Researcher: The target is a STAS domain-containing protein from Actinomycetota, and the binder is a 72-residue minibinder.
Target sequence: MNSFVVVRLDGAALVWTDWTLNGTVAPELYRVLQELLDTGAKPVVIDLVEVPSIDSSAVAVLAAAAVRAGQLGFGLELRLPGGHAIPVRDAAQLRSALMLAYPTAA
Starting binder, the first working design: METEEERRYRRIKRELERFVELLKHYIRKFIKYFRDARYEFTISEEDPDNEERVVARFKRYLERKMEERERR

Computed backbone of the complex, before any changes:
Amino acid sequence: MNSFVVVRLDGAALVWTDWTLNGTVAPELYRVLQELLDTGAKPVVIDLVEVPSIDSSAVAVLAAAAVRAGQLGFGLELRLPGGHAIPVRDAAQLRSALMLAYPTAA
Amino acid sequence: METEEERRYRRIKRELERFVELLKHYIRKFIKYFRDARYEFTISEEDPDNEERVVARFKRYLERKMEERERR
């Protein structure tokens, strides 16, 4: 039901939603993140502070974004419940951070 | 030691987060009735009225969509 909000400022971008991230929305999340990264948005901030749950398809999309950001040398940041912003260096680190914030995402 | 580029990025991230907080009010009130997959906004620090114009355009967009929905 909810949508992704994308805000660009001076080459940086933030993606926000408050919807559960699952297979229904994962394809659009993938498209948004890949477009931002491929168009050179730096950094890309993924704001999950108000996301109540994620599943494995959403984790895979976010991991793909981390891989792509690493290939491009661009910054990717997560904002997780609790308000912490975490710079993400690779997909393994991203998966670890998500599993800590969403223990049932396996 | 934080570089000038790092200070700029921190400031930009704060502004992005602040702008999203402003938009959440309108999004939660209206977007549940519409099927758009994403809403995209571009703001600028170099134009002090840019954010107000972006919000005004978004409000008019929402009002138009609500009018279309109510005409049924």
Structures and binding changes alike come from a computational model that predicts interfaces and scores them; nothing here is measured.

Researcher: The first candidate carries two mutations in the binder's first helix, E to D at position 15 and V to I at position 20. E15 lies against the target's L9, and V20 against its W16. Is this predicted to be a better or a worse binder?

Modeller: A better binder, by the prediction, so both mutations enter the working design. I20 now reaches L14 as well as W16, while D15 only grazes L9. The larger greasy side chain at 20 probably helps, but the two changes were made together and neither can be credited alone.

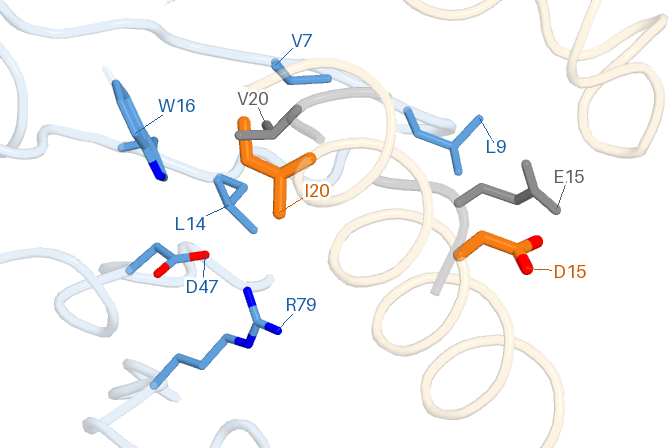
V to I at position 20 and E to D at position 15, with old side chains gray, new ones orange, and target residues, including L9, L14, W16 and R79, blue. In every panel, a dashed line is a polar contact in that particular model; the discussion ignores those that don't recur across predictions.

Researcher: Next, E to I at position 21 and D to A at position 36. E21, on the helix, forms a salt bridge with the target's R79; D36, in the loop after it, makes only slight contact with M1 and N2. Does the predicted binding go down?

Modeller: Yes, it is predicted to go down, and the working design stays as it was. I21 has no lasting contact with the target, whereas A36 gains a backbone hydrogen bond to S3. Losing the negative charge facing R79 is a likely reason, though the pair doesn't prove it.

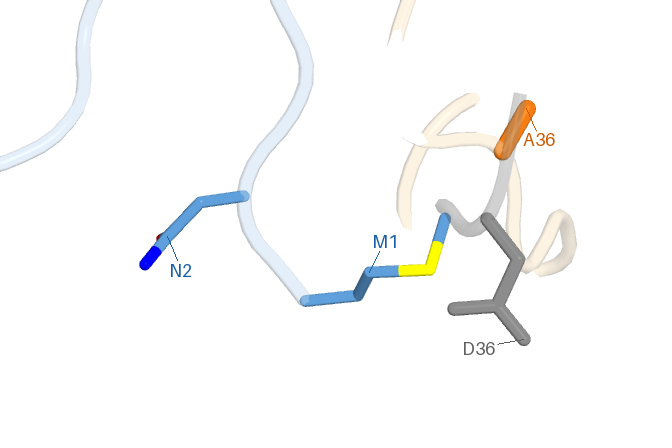
D to A at position 36, beside the target's M1 and N2.

Researcher: With respect to the target, does a candidate with L to E at position 16 and K to A at position 24 bind more tightly than the working design? L16 sits among V7, L9, A12, A13 and L14. K24 lies against W16 and pairs with E50.

Modeller: No; binding is predicted to be far weaker, and the candidate is dropped. The model finds no reliable placement for it, so its new contacts can't be read. A charged side chain would suit that greasy patch badly, and the K24 salt bridge would go too; which matters more is open.

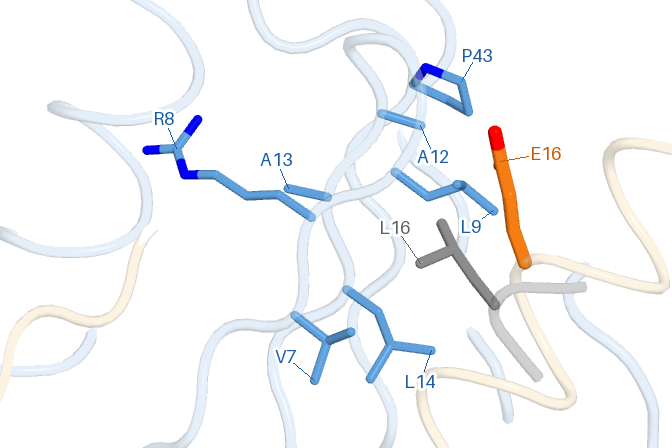
L to E at position 16, laid onto the earlier design's pose, near the target's V7, L9, A12, A13 and L14.

Researcher: What consequence do I to K at position 20 and E to D at position 21 have for binding? I20 rests on L14 and W16, and E21 still pairs with R79.

Modeller: Binding is predicted to become much weaker, so neither mutation is kept. Again the predicted pose is too uncertain to give contacts. D keeps the negative charge at 21, so the lysine, a charge placed against greasy L14 and W16, is the likelier culprit, but the two weren't separated.

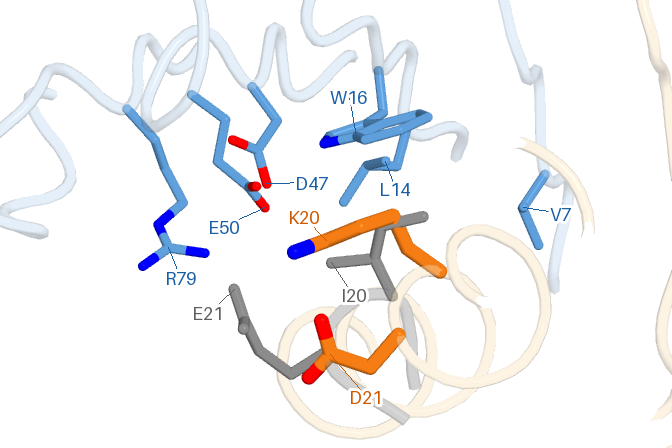
I to K at position 20 and E to D at position 21, near the target's L14, W16, D47 and R79.

Researcher: Now I to A at position 12 and E to I at position 17, both on the helix. I12 leans on the target's D10. E17 touches R79 and H84, with hydrogen bonds to H84 and to the backbone of A85. Better or worse?

Modeller: Better, the model predicts, and the working design takes both. A12 makes only light contact with the target's L9, D10 and A12, and I17 keeps R79 but loses H84 and both hydrogen bonds. Nearby, the binder's R8 now meets D10 and D15 meets L9. These contacts don't clearly explain the gain.

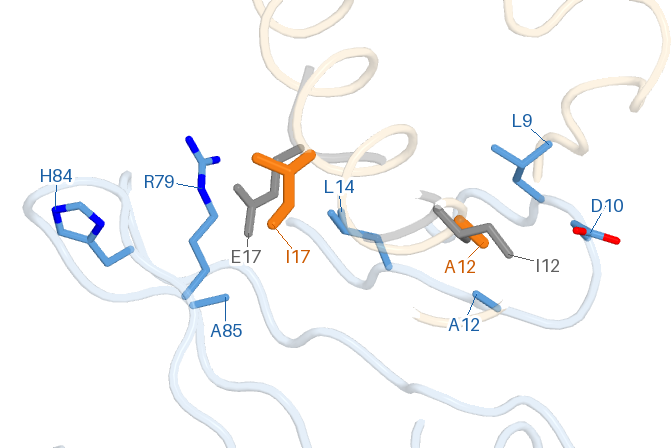
E to I at position 17 and I to A at position 12, near the target's L9, D10, R79 and H84.

Researcher: With K to P at position 13 and E to T at position 21, does the predicted binding go down? K13 touches V45 and forms a salt bridge with E77; E21 forms one with R79, though it also sits near the like-charged D47.

Modeller: Yes, it is expected to go down, and the working design is unchanged. P13 touches P43 and E77, and T21 scarcely reaches R79. Both salt bridges are gone, which probably costs binding, but the shares of the two mutations are unknown.

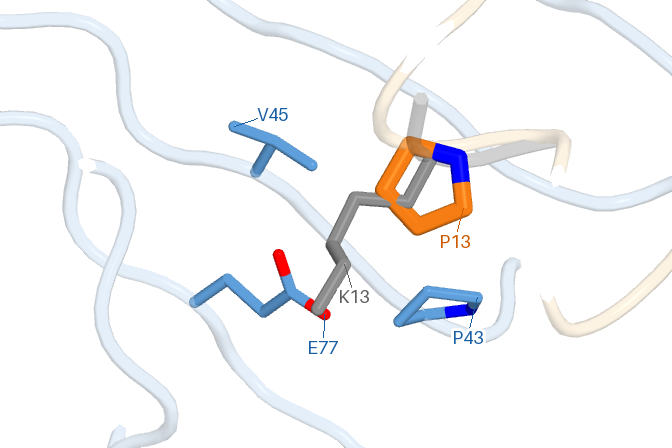
K to P at position 13, near the target's P43, V45 and E77.

Researcher: Does the candidate with E to Q at position 5 and E to I at position 21 bind more tightly than the working design? E5, near the start of the helix, has only a faint contact with K42, and E21 has its salt bridge with R79.

Modeller: No, the prediction is much weaker binding, and the working design stands. No trustworthy pose comes out, so the new side chains can't be described. Both mutations remove a negative charge near a positive target residue, a plausible cause that the pair can't divide.

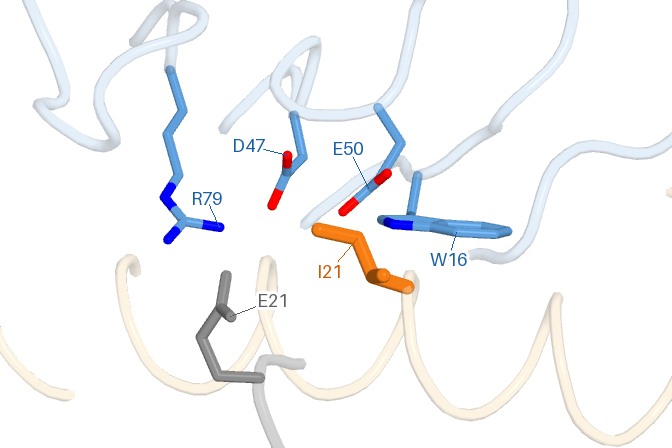
E to I at position 21, laid onto the earlier design's pose, near the target's W16, D47, E50 and R79.

Researcher: What do Y to Q at position 9 and Y to L at position 39 do? Y9, on the helix, lies on K42 and P43. Y39, on the binder's strand, touches S3, and its backbone hydrogen-bonds with the backbone of F4 and V6.

Modeller: Binding is predicted to become stronger, and both mutations are carried forward. Q9 still covers K42 and P43. L39 keeps the backbone pairing and moves its side chain onto V5, a greasy partner that probably suits leucine. Credit still belongs to the pair.

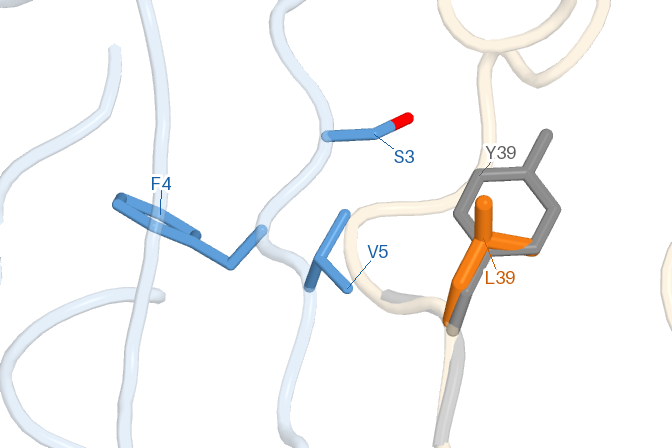
Y to L at position 39, near the target's S3, F4 and V5.

Researcher: R to Y at position 38 and T to Q at position 42 come next. R38, just before the strand, touches V6 and V32 and forms salt bridges with E28 and E35; T42, on the strand, lies against the target's R8. Is this a better or a worse binder?

Modeller: A far worse one, by the prediction, so the working design keeps R38 and T42. The variant's pose isn't dependable enough to list contacts. Tyrosine can't supply the positive charge that E28 and E35 face, which may be the reason, with T42Q as a possible contributor.

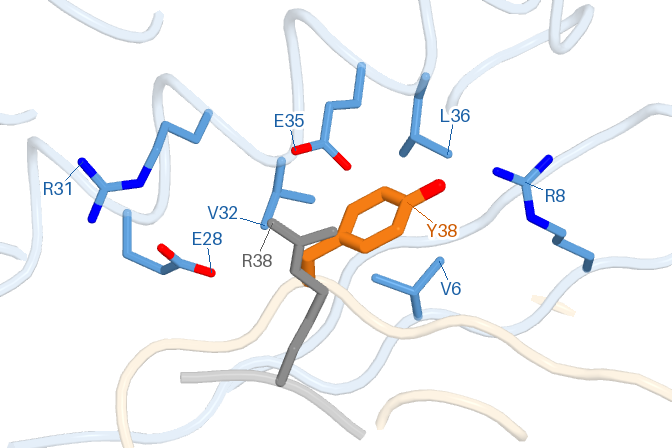
R to Y at position 38, laid onto the earlier design's pose, near the target's V6, E28, V32 and E35.

Researcher: With K to E at position 29 alone, does the predicted binding go down? K29 is on the helix and has no lasting contact with the target.

Modeller: No, it is predicted to stay level, and the working design keeps K29. E29 has no lasting contact either, which probably explains why even a reversed charge matters little here.

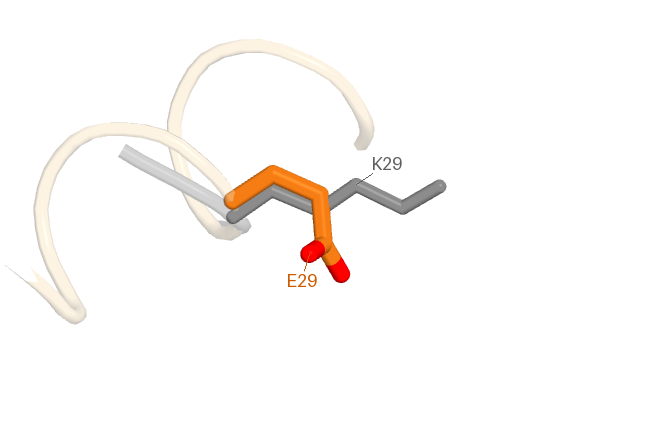
K to E at position 29, with no target residue close enough to be drawn.

Researcher: Does D to G at position 36, on its own, tighten binding? D36 only skims N2 and S3.

Modeller: No, binding is predicted to be essentially unchanged, and D36 stays. G36 forms a backbone-to-backbone hydrogen bond with N2, but that brings no visible gain. The original side chain was doing little, so its loss likely costs little.

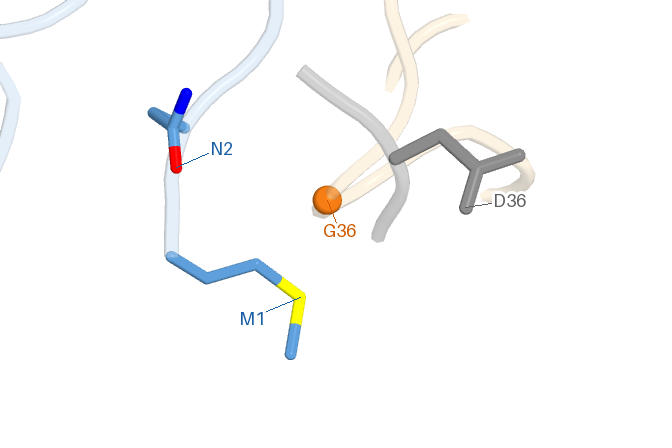
D to G at position 36, beside the target's M1 and N2.

Researcher: What consequence does R to Q at position 35 have? R35, in the same loop, has slight contact with M1 and S3.

Modeller: None to speak of; predicted binding is about the same, and R35 remains. Q35 rests on M1. The positive charge had no salt bridge to lose, which fits the flat result.

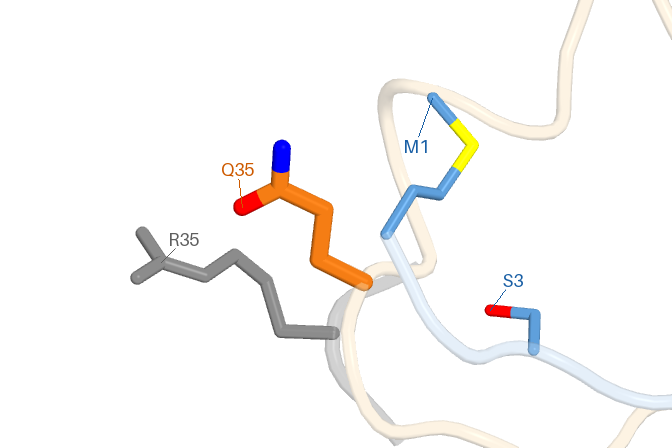
R to Q at position 35, near the target's M1 and S3.

Researcher: Is E to P at position 45 better or worse? E45, in the loop after the strand, touches D10 although both are negatively charged.

Modeller: Neither; the prediction is comparable, so E45 is retained. P45 still lies against D10. Removing the like charge might have been expected to help, but the contacts don't show why it makes no difference.

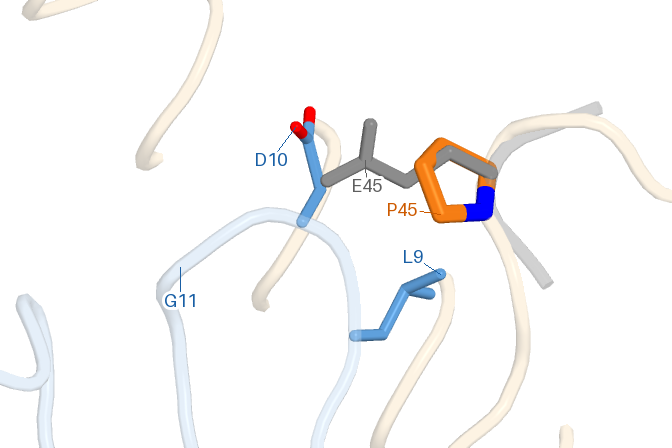
E to P at position 45, near the target's L9, D10 and G11.

Researcher: With F to E at position 41 and S to R at position 44, does the predicted binding go down? F41, on the strand, pairs through its backbone with the backbone of V6 and R8. S44, in the loop that follows, has only a light touch on L9.

Modeller: Yes, by a large margin in the prediction, and both mutations are left out. The model can't place this candidate reliably. A charged side chain replacing a greasy one beside V6 and V7 is a likely problem, but S44R could share the blame.

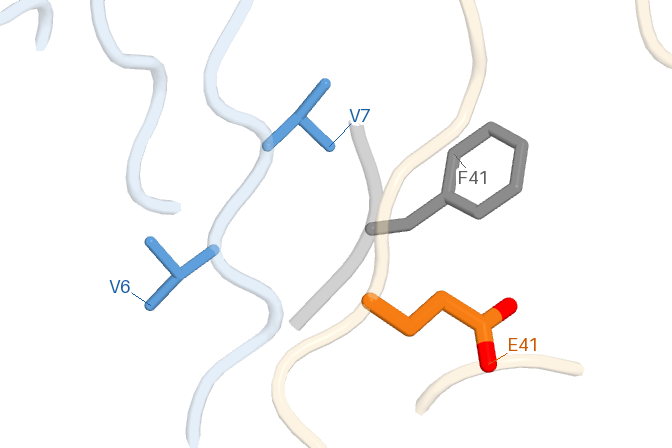
F to E at position 41, near the target's V6 and V7.

Researcher: Does R to E at position 38 with E to T at position 40 bind more tightly? R38 still has its salt bridges with E28 and E35 and its contact with V6 and V32. E40, on the strand, only brushes V6.

Modeller: No, binding is predicted to be weaker, and the working design stays put. T40 gains contact with V6 and the target's R8, but E38 now sits near E35 with the same charge. That repulsion, replacing an attraction, probably outweighs the gain at 40.

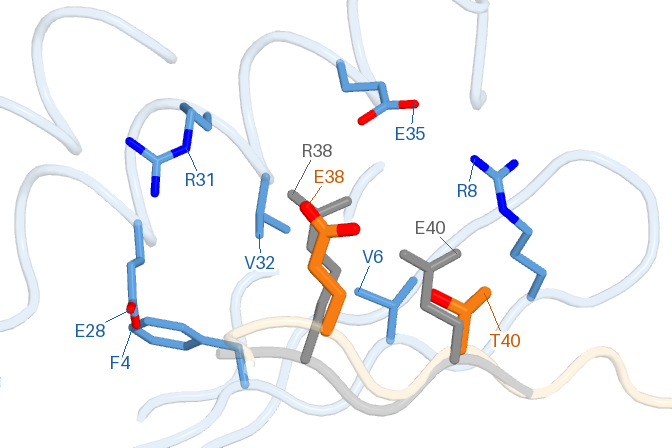
R to E at position 38 and E to T at position 40, near the target's V6, R8, E28 and E35.

Researcher: What does P to A at position 48 do by itself? P48 is in the loop beyond the strand and lightly touches L9.

Modeller: Binding is predicted to become stronger, and A48 joins the working design. Here a single mutation earns the credit, yet A48 touches L9 as lightly as P48 did, so the contacts give no reason.

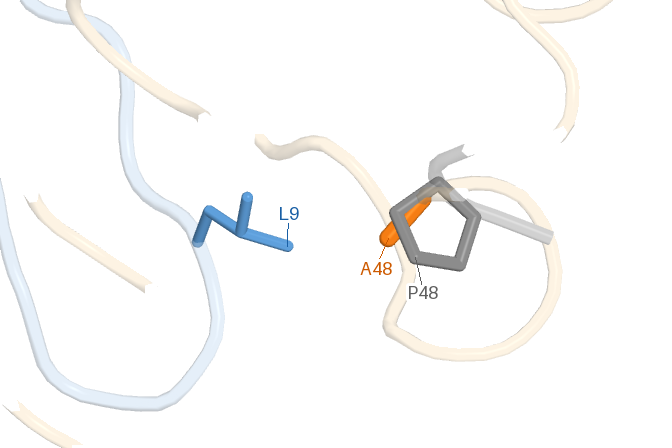
P to A at position 48, near the target's L9.

Researcher: Consider Q to Y at position 9, which restores the starting residue, with L to M at position 16. Q9 lies on K42 and P43; L16 fills the patch formed by V7, R8, L9, A12, A13 and L14. Better or worse?

Modeller: Worse, by the prediction, so Q9 and L16 stay. Y9 keeps K42 and P43 and adds a hydrogen bond to E77, and M16 touches the same residues as L16. The binder's R8, however, loses its hydrogen bond to the backbone of K42, which may contribute. The two mutations can't be told apart.

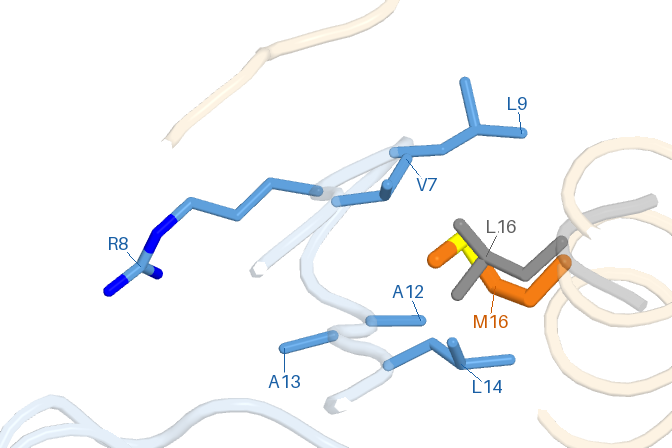
L to M at position 16, near the target's V7, R8, L9, A12, A13 and L14.

Researcher: Which design is the overall best, then?

Modeller: The working design with A48. It differs from the start by Y9Q, I12A, E15D, E17I, V20I, Y39L and P48A, and is predicted to bind far better than the start did.
Final binder: METEEERRQRRAKRDLIRFIELLKHYIRKFIKYFRDARLEFTISEEDADNEERVVARFKRYLERKMEERERR

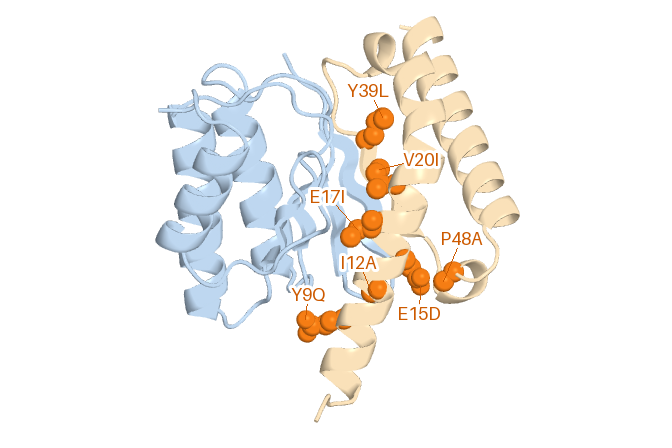
The whole final complex, with the target pale blue, the binder pale orange, and the side chains that differ from the start shown as orange spheres.

Researcher: What does this target want from a binder?

Modeller: The predictions favor a greasy helix face with charged residues around it. L16 and I20 carry the center, against V7, L9, L14 and W16. Charge at either position came with a large predicted loss, and methionine at 16 with a smaller one, always alongside a second mutation.

Around that center, charges should oppose the target's: K13 toward E77, E21 toward R79, K24 toward E50, and R38 toward E28 and E35. Every candidate that changed one of these was predicted worse, but each was a double mutant, so the individual costs remain uncertain. At 38, both tyrosine and glutamate did badly.

Along the strand, 39, 41 and 43 pair by backbone with F4, V6 and R8. Leucine at 39 and phenylalanine at 41 are the favored choices so far, and glutamate at 41 is best avoided. Positions 29, 35, 36 and 45 tolerated the single mutations tried, so they offer freedom but little predicted gain. Finally, the gains from A12 with I17, and from A48, are a caution: the contacts alone don't account for every prediction.